# Antibody variants against a PaaI family thioesterase

Target, a PaaI family thioesterase from Pseudomonadota: MLDPAKLSDIEAIIAAQGAMRLIGVEVVRVERGETEFAVNFRPELSQQNGFFHAGIVSTLVDTAGGCAGVTAMPPGAGVLTVEFKLNLLAPADGERIVARAEVVKSGRTLTITQGRVFVYKNGVETLCALMQQTLISMPAKTVREPDSSK

Starting antibody Fv, with heavy and light chains each numbered sequentially: VH: EVQLVESGGGLVQPGGSLRLSCAASGFSILLRTYNWVRQAPGKGLEWVGEIKSKINGYTTHYAESVKGRFTISRDDSKNSLYLQMNSLKTEDTAVYYCARKLKSKRSKKYTYEDAEPWGQGTTVTVSS VL: DIVMTQTPLSLSVTPGQPASISCKSSQSENPGLFNLYLNWVLQKPGQSPQRLIYEVSNRFSGVPDRFSGSGSGTDFTLKISRVEAEDVGVYYCMQSLEPLTFGQGTKLEIK

Structure prediction before any mutation:
């Protein structure tokens, strides 16, 4: 079971993002170094052909990766995305997308995550995106926590 | 152990009020939606209402039969849900349960939250 | 509003014999998505409800394998391959997509 303080940190990060409320994010799973977020399709999330907009796919997996990273960082540490690359592999044509993210490496300063996005249609999941992400941890402003990666 | 425990039920006269509590233990209520469900004597299960998590603005929804009389709230710091029942009627007599909204379990290997908790219930009797 | 319709509403079964309960949903849109939120609950006499099946066909931990769920679209079925005395109670299909909705219940008895 993830530390309640970490779970609270994750909720605060998501709740502070109006974009997550706008797209209707569902948190399916949060574990140390792993997250799974989902969004059910609505016409407001579509691009011109009725698929999930690539921006929605990107927003979901970026946030899933960021949250996965936070679970591997010291309590109270801030986080910023330095960069991520997204490869769109197939149309996000379906009823729901699920982003599964995991920490690849968590060092003292940099945390590397990866993510995969699956689109669900008629009981079938199709991989539609890959992400690799670099995060930077920021020290807590008032109290520094020991580096847990050692 | 993962548990939801309802309390606060009792005997009340029509027009009265009661506040029910639902305390979670063994897990955090954060990030999840919760429902209140009731069962009148000899009847089936009936949805009362829901409260969403902070990420969804704590929005609430109610069955028409209780709208305007019942208010659902939560206190995440106390890991608890509440049902405020006002202007009670005899037809509100029931066992009241709190239940966590079932989520999709597409993650086969890491879905150790298989037991989606359902409380033991607390009895509300509205009678003159 | 989604309506969940169960048949039969009452079922009397000889021990060791199979039982089958049907559940039909009035929701015809997004049937694949609906499957993610279709589940079955058992309420044994004098007990609170307990979850049996999620996502149409997956058993919750501790549920005997004689219970199986199936279906798609709007038609779903709960089967008990060999009914035992401990299976007595009321079975509900329910959907948790929105709002949470229950079928009327099927009372299972031993004859």
């Amino acid at each position: 079971m993830l530390d309640p303080a970490k779970l609270s940190d994750i909720e605060a990060i998501i709740a502070a993002q109006g974009a997550m409320r706008l797209i209707g994010v569902e948190v399916v799973r949060v574990e140390r170094g792993e997250t799974e977020f989902a969004v059910n399709f609505r016409p407001e999330l579509s691009q011109q052909n009725g698929f999930f907009h690539a921006g929605i796919v990107s927003t979901l997996v970026d946030t899933a990766g960021g949250c996965a990273g936070v679970t591997a960082m010291p309590p109270g540490a801030g986080v910023l995305t330095v960069e991520f690359k997204l490869n769109l592999l197939a149309p996000a044509d379906g009823e729901r997308i699920v982003a599964r993210a995991e920490v690849v490496k968590s060092g003292r300063t940099l945390t590397i995550t990866q993510g995969r996005v699956f689109v669900y249609k008629n009981g079938v999941e199709t991989l539609c995106a890959l992400m690799q992400q670099t995060l930077i941890s920021m020290p807590a402003k008032t109290v520094r926590e020991p580096d847990s990666s050692k | 152990e993962v548990q939801l425990v309802e309390s606060g039920g009792g005997l009340v006269q029509p027009g009265g009020s009661l506040r029910l509590s639902c305390a979670a233990s063994g897990f955090s209520i954060l990030l999840r939606t919760y429902n209140w469900v009731r069962q009148a004597p000899g009847k089936g299960l009936e949805w009362v209402g829901e409260i969403k998590s902070k990420i969804n603005g704590y929005t609430t929804h109610y069955a028409e039969s209780v709208k305007g009389r019942f208010t659902i709230s939560r206190d995440d710091s106390k890991n608890s849900l509440y049902l405020q029942m006002n202007s009670l009627k005899t037809e509100d007599t029931a066992v009241y349960y709190c239940a966590r909204k079932l989520k999709s379990k597409r993650s086969k290997k890491y879905t150790y939250e298989d037991a989606e908790p359902w409380g033991q219930g607390t009895t509300v009797t509205v009678s003159s | 509003d989604i309506v969940m319709t169960q048949t039969p509403l009452s079922l009397s079964v000889t021990p060791g014999q199979p039982a089958s309960i049907s559940c039909k949903s009035s929701q015809s849109e997004n049937p694949g998505l609906f499957n993610l939120y279709l589940n079955w609950v058992l309420q044994k006499p004098g007990q609170s409800p307990q979850r049996l099946i999620y996502e149409v066909s997956n058993r919750f931990s501790g549920v005997p394998d004689r219970f199986s769920g199936s279906g798609s679209g709007t038609d779903f079925t709960l089967k008990i391959s060999r009914v035992e005395a401990e299976d007595v109670g009321v079975y509900y299909c329910m959907q948790s997509l929105e709002p949470l909705t229950f079928g009327q219940g099927t009372k299972l008895e031993i004859k």

All structures and binding effects described here come from computation rather than experiment.

1. What does heavy Ser104→Pro do in CDR-H3? It is predicted to boost binding, and this candidate becomes the best design so far. Serine only grazes target Glu26, Val28 and Arg96, whereas proline rests against Arg96. Neighboring heavy Lys103 also gains a hydrogen bond to the backbone of target Val27. Proline's ring offers nonpolar surface and restricts the backbone, so it may both cover the arginine and steady the loop.

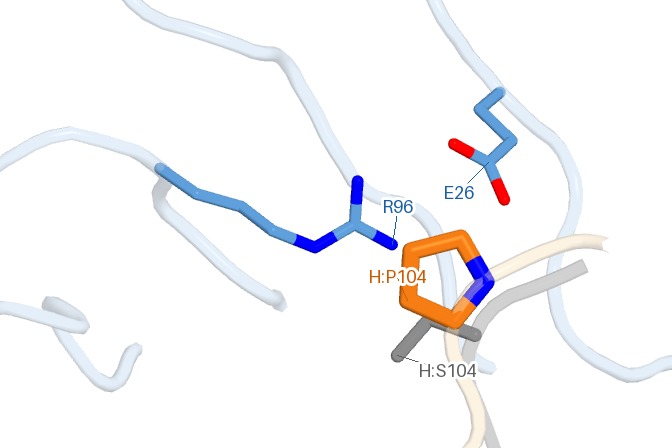
Heavy Ser104→Pro is shown with target Glu26 and Arg96, with the old side chain gray, the new one orange and target residues blue. Only one of the repeated predictions is pictured each time, with dashes for its possible hydrogen bonds; the text counts only contacts that most of the models share.

2. How does light Gly32→Asn, in CDR-L1, compare with the best design so far? The candidate is a far poorer predicted binder, so glycine stays. Its backbone hydrogen bond to target Tyr120 gives way to an asparagine that touches and hydrogen-bonds to target Asn122. Hydrogen bonds also disappear between light Leu33 and target Glu95, heavy Leu31 and target Glu11, and heavy Lys103 and target Val27. Glycine allows tight turns that other residues resist, so a side chain here may distort the loop and unsettle both chains' contacts.

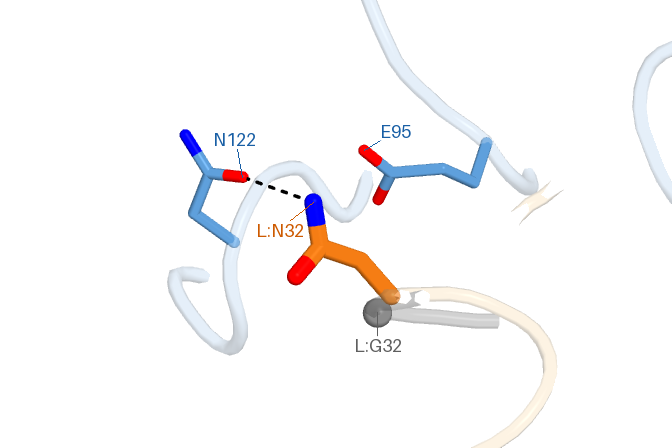
Light Gly32→Asn appears with target Glu95 and Asn122.

3. What follows from heavy Lys54→Arg in CDR-H2? Predicted binding is essentially unchanged, and lysine is retained. Both side chains lie against target Glu11 and Ala15, suggesting that either long, positive residue suits this partly acidic stretch of helix. The hydrogen bond from the heavy Leu31 backbone to target Glu11 is lost without an evident net cost.

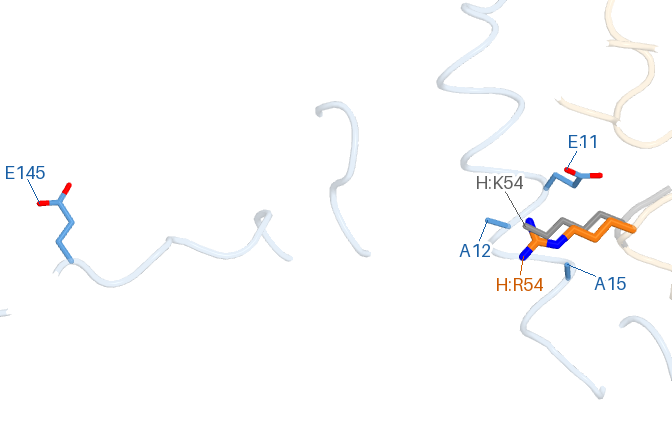
Heavy Lys54→Arg is drawn with target Glu11, Ala12, Ala15 and Glu145.

4. How do light Gly32→Lys and light Leu33→Ile fare together? The pair is computed to be highly unfavorable and is dropped. Beforehand, the glycine backbone hydrogen-bonds to target Tyr120, while the leucine contacts target Asn40, Glu95 and Arg96 and makes a backbone hydrogen bond to Glu95. The candidate cannot be placed reliably on the target, so its contacts are unknown, and this comparison cannot separate the two mutations.

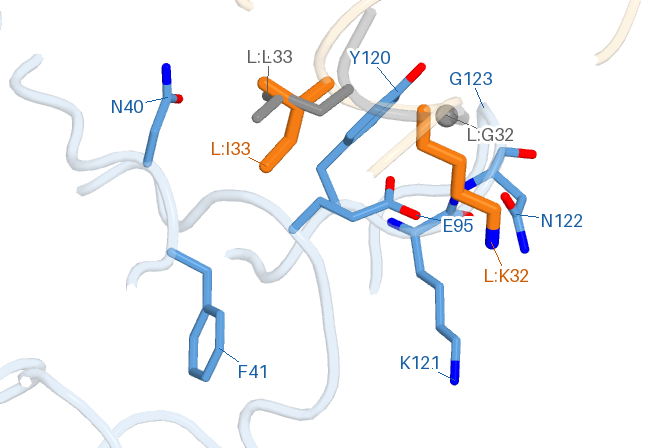
Light Gly32→Lys and Leu33→Ile are overlaid on the earlier design's pose, with target residues including Asn40, Glu95, Tyr120 and Asn122.

5. What is the effect of light Gly32→Leu? It is predicted to diminish binding sharply, and glycine again stays. No dependable bound structure shows what becomes of the backbone hydrogen bond to target Tyr120. Since polar asparagine and nonpolar leucine both do badly, the likely requirement is glycine's small size or backbone freedom.

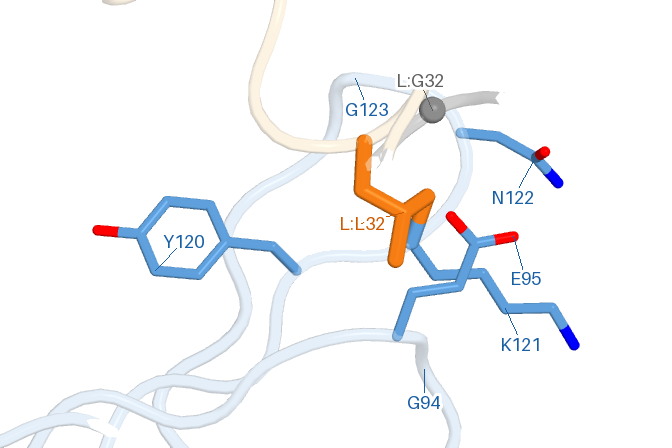
Light Gly32→Leu is shown with target Gly94, Glu95 and the stretch from Tyr120 to Gly123.

6. What does light Leu33→Ile do alone? It gives a poorer predicted binder and is not kept. Isoleucine still contacts target Asn40, Glu95 and Arg96 and adds Tyr120, but loses the backbone hydrogen bond to Glu95. Heavy Asn56 gains a hydrogen bond to the target Val25 backbone, while those from heavy Leu31 to target Glu11 and heavy Lys103 to target Val27 vanish. Isoleucine branches closer to the backbone than leucine does, which may change how the loop sits.

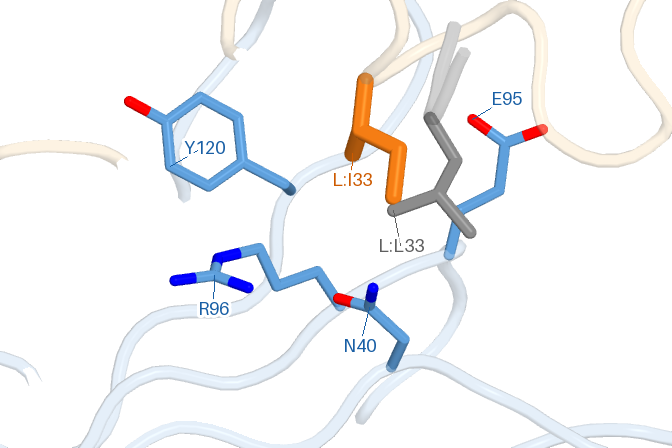
Light Leu33→Ile appears with target Asn40, Glu95, Arg96 and Tyr120.

7. How does the design respond to heavy Leu31→Thr in CDR-H1? The mutation is computed to be strongly unfavorable, so leucine remains. Leucine nestles against target Leu7 and Glu11 on a helix and Val27 on a strand, and its backbone hydrogen-bonds to Glu11. The threonine complex is too uncertain to interpret, but a shorter, more polar side chain would plausibly fill this largely nonpolar patch less well.

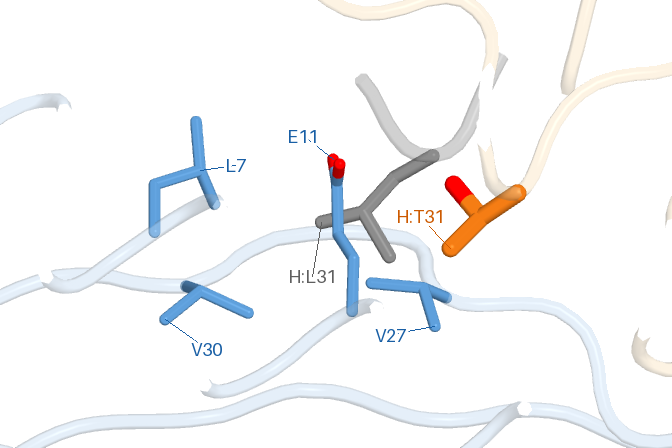
Heavy Leu31→Thr is drawn with target Leu7, Glu11, Val27 and Val30.

8. What happens with heavy Leu31→Tyr? This candidate is a much poorer predicted binder and is set aside. No trustworthy arrangement emerges to compare with leucine's fit against target Leu7, Glu11 and Val27. Tyrosine's rigid ring and hydroxyl may be too bulky or too polar here. Taken with threonine, it suggests a need for a medium-sized nonpolar side chain.

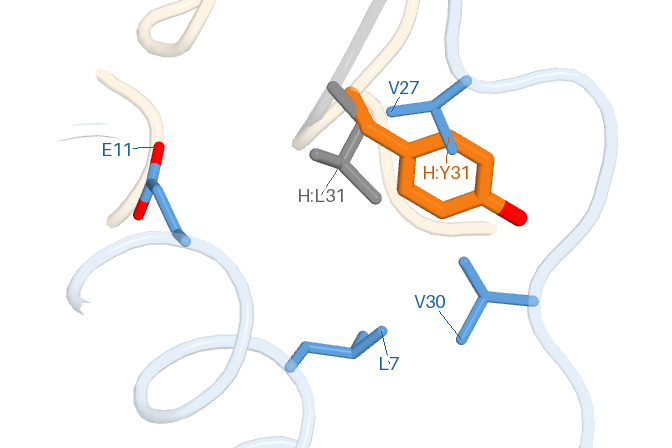
Heavy Leu31→Tyr is shown with target Leu7, Glu11, Val27 and Val30.

9. What comes of pairing heavy Leu31→Ser with heavy Arg106→Trp in CDR-H3? Together they are predicted to diminish binding greatly, and neither is kept. They replace the leucine that spans the target's helix and strand and an arginine that leans on target Tyr120, and the new contacts cannot be established. Losing leucine could be enough, given the other mutations there, but tryptophan's own effect is unknown.

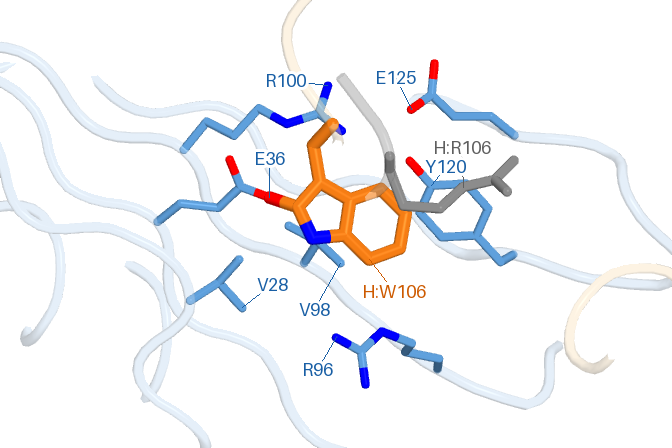
Heavy Arg106→Trp appears with target residues including Arg96, Arg100, Tyr120 and Glu125.

10. How does heavy Ile55→Leu in CDR-H2 work alongside heavy Pro104→Asp? The combination is computed to be very unfavorable and is discarded. Isoleucine touches target Glu11, Ile14 and Ala15, but leucine meets Met20 instead. Proline's contact with target Arg96 is replaced by an aspartate near target Glu26, where like charges may repel. The antibody shifts: heavy Leu30 moves from target Leu7 and Ser8 to Ala12 and Ala15, while heavy Leu31 reaches target Ile14 and loses its hydrogen bond to Glu11. Either mutation, or both, could be responsible.

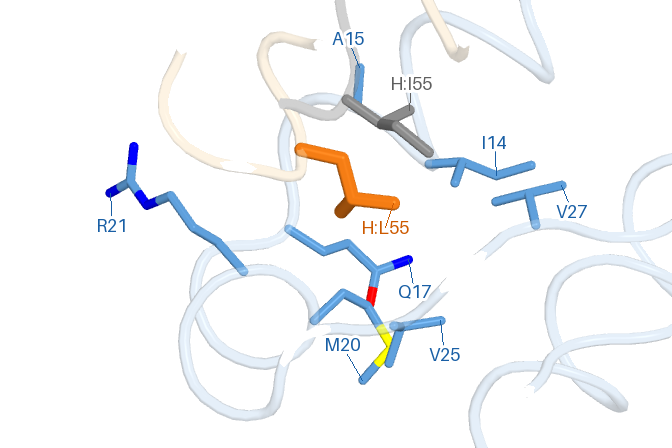
Heavy Ile55→Leu is drawn with target residues including Ile14, Ala15 and Met20.

11. Where does light Leu33→Val leave the design? It is a poorer predicted binder, so leucine stays. Valine touches only target Glu95, giving up Asn40, Arg96 and the backbone hydrogen bond. Heavy Leu31 and Lys103 also lose their respective hydrogen bonds to target Glu11 and Val27. Valine shares isoleucine's branching next to the backbone, supporting the inference that this shape fits less well.

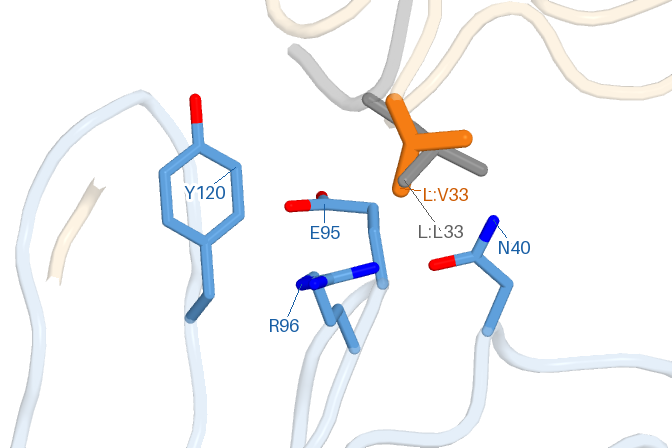
Light Leu33→Val is shown with target Asn40, Glu95, Arg96 and Tyr120.

12. What is the result of heavy Ile55→His? It is computed to be roughly neutral, and isoleucine is retained. Histidine preserves the contacts with target Glu11, Ile14 and Ala15, reaches Val27, and hydrogen-bonds to Glu11 through both backbone and side chain. Elsewhere, heavy Asn56 bonds to the target Val25 backbone, heavy Tyr110 meets target Arg29, and light Asn30 meets target Glu95. These additions do not explain the unchanged outcome, though the cost of removing water from polar groups may offset them.

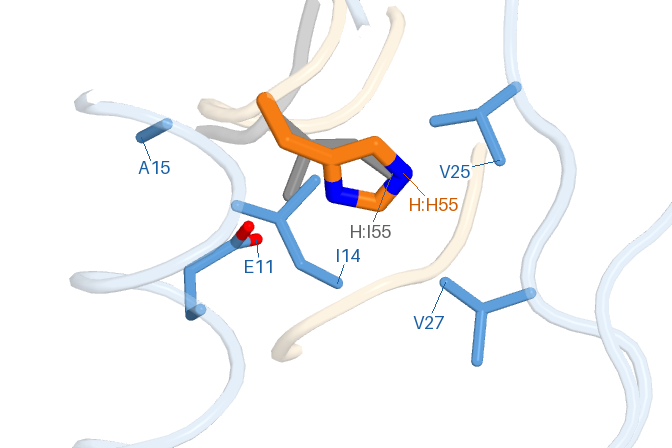
Heavy Ile55→His appears with target Glu11, Ile14, Ala15, Val25 and Val27.

13. How does heavy Lys105→Ser fare in CDR-H3? The candidate is a better predicted binder and becomes the best design so far. Lysine has no consistent target partner, and serine only brushes target Val28 and Glu36. Elsewhere, heavy Arg32 gains hydrogen bonds to the backbone of target Val27 and Val28, heavy Lys103 loses its bond to that Val27, and heavy Arg106 moves from target Tyr120 to Glu125. The benefit is probably indirect, with the smaller residue letting the loops settle differently.

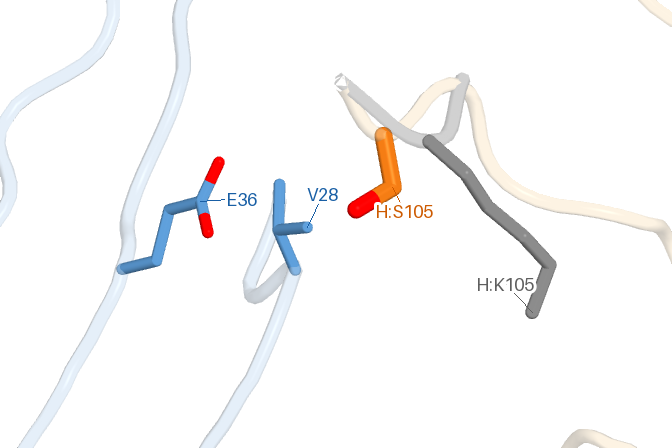
Heavy Lys105→Ser is drawn with target Val28 and Glu36.

14. What do heavy Asn56→His in CDR-H2 and heavy Lys103→Pro in CDR-H3 do together? They are predicted to boost binding, and both are kept. Where asparagine only skims target Val25, histidine hydrogen-bonds to its backbone. Proline gives up lysine's hydrogen bond to the target Val28 backbone but still lies against that residue and adds Glu26. Histidine's reach and a stiffer CDR-H3 could each help, although neither mutation is tested alone.

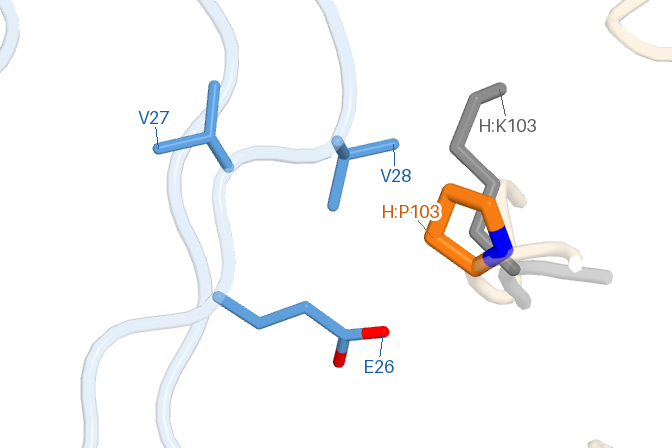
Heavy Lys103→Pro is shown with target Glu26, Val27 and Val28.

The best design overall is a far better predicted binder than the start. It carries heavy Asn56→His, Lys103→Pro, Ser104→Pro and Lys105→Ser, with the light chain unchanged.

Its sequence is: VH: EVQLVESGGGLVQPGGSLRLSCAASGFSILLRTYNWVRQAPGKGLEWVGEIKSKIHGYTTHYAESVKGRFTISRDDSKNSLYLQMNSLKTEDTAVYYCARKLPPSRSKKYTYEDAEPWGQGTTVTVSS VL: DIVMTQTPLSLSVTPGQPASISCKSSQSENPGLFNLYLNWVLQKPGQSPQRLIYEVSNRFSGVPDRFSGSGSGTDFTLKISRVEAEDVGVYYCMQSLEPLTFGQGTKLEIK

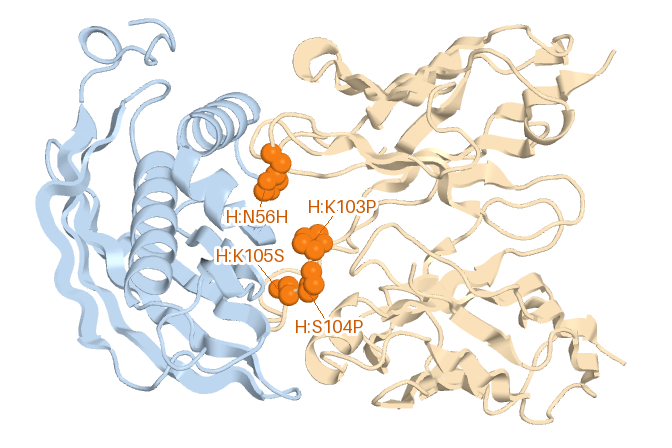
The whole final complex shows the target in pale blue and the antibody in pale orange, with side chains that differ from the start as orange spheres.

Against the target's helical patch, the predictions favor leucine at heavy 31, fitted against target Leu7, Glu11 and the adjoining strand's Val27, with heavy Leu30 alongside. There is more latitude nearby, where heavy 54 accepts lysine or arginine and heavy 55 accepts isoleucine or histidine.

Along the target's strands, they favor compact CDR-H3 residues: proline at heavy 104 against target Arg96, serine at heavy 105, and proline at heavy 103 when paired with histidine at heavy 56. In the final model, heavy His56 and Arg32 hydrogen-bond to the target backbone, heavy Ser107 bonds to target Glu36, and heavy Lys109 forms a salt bridge with target Glu34, though their separate contributions are untested.

In the light chain, the predictions favor Gly32, whose backbone meets target Tyr120, and Leu33 against target Asn40, Glu95 and Arg96, with light Leu36 and Tyr37 touching the same patch. They argue against adding a side chain at light 32, branching next to the backbone at light 33, placing small polar residues or tyrosine at heavy 31, and combining leucine at heavy 55 with aspartate at heavy 104.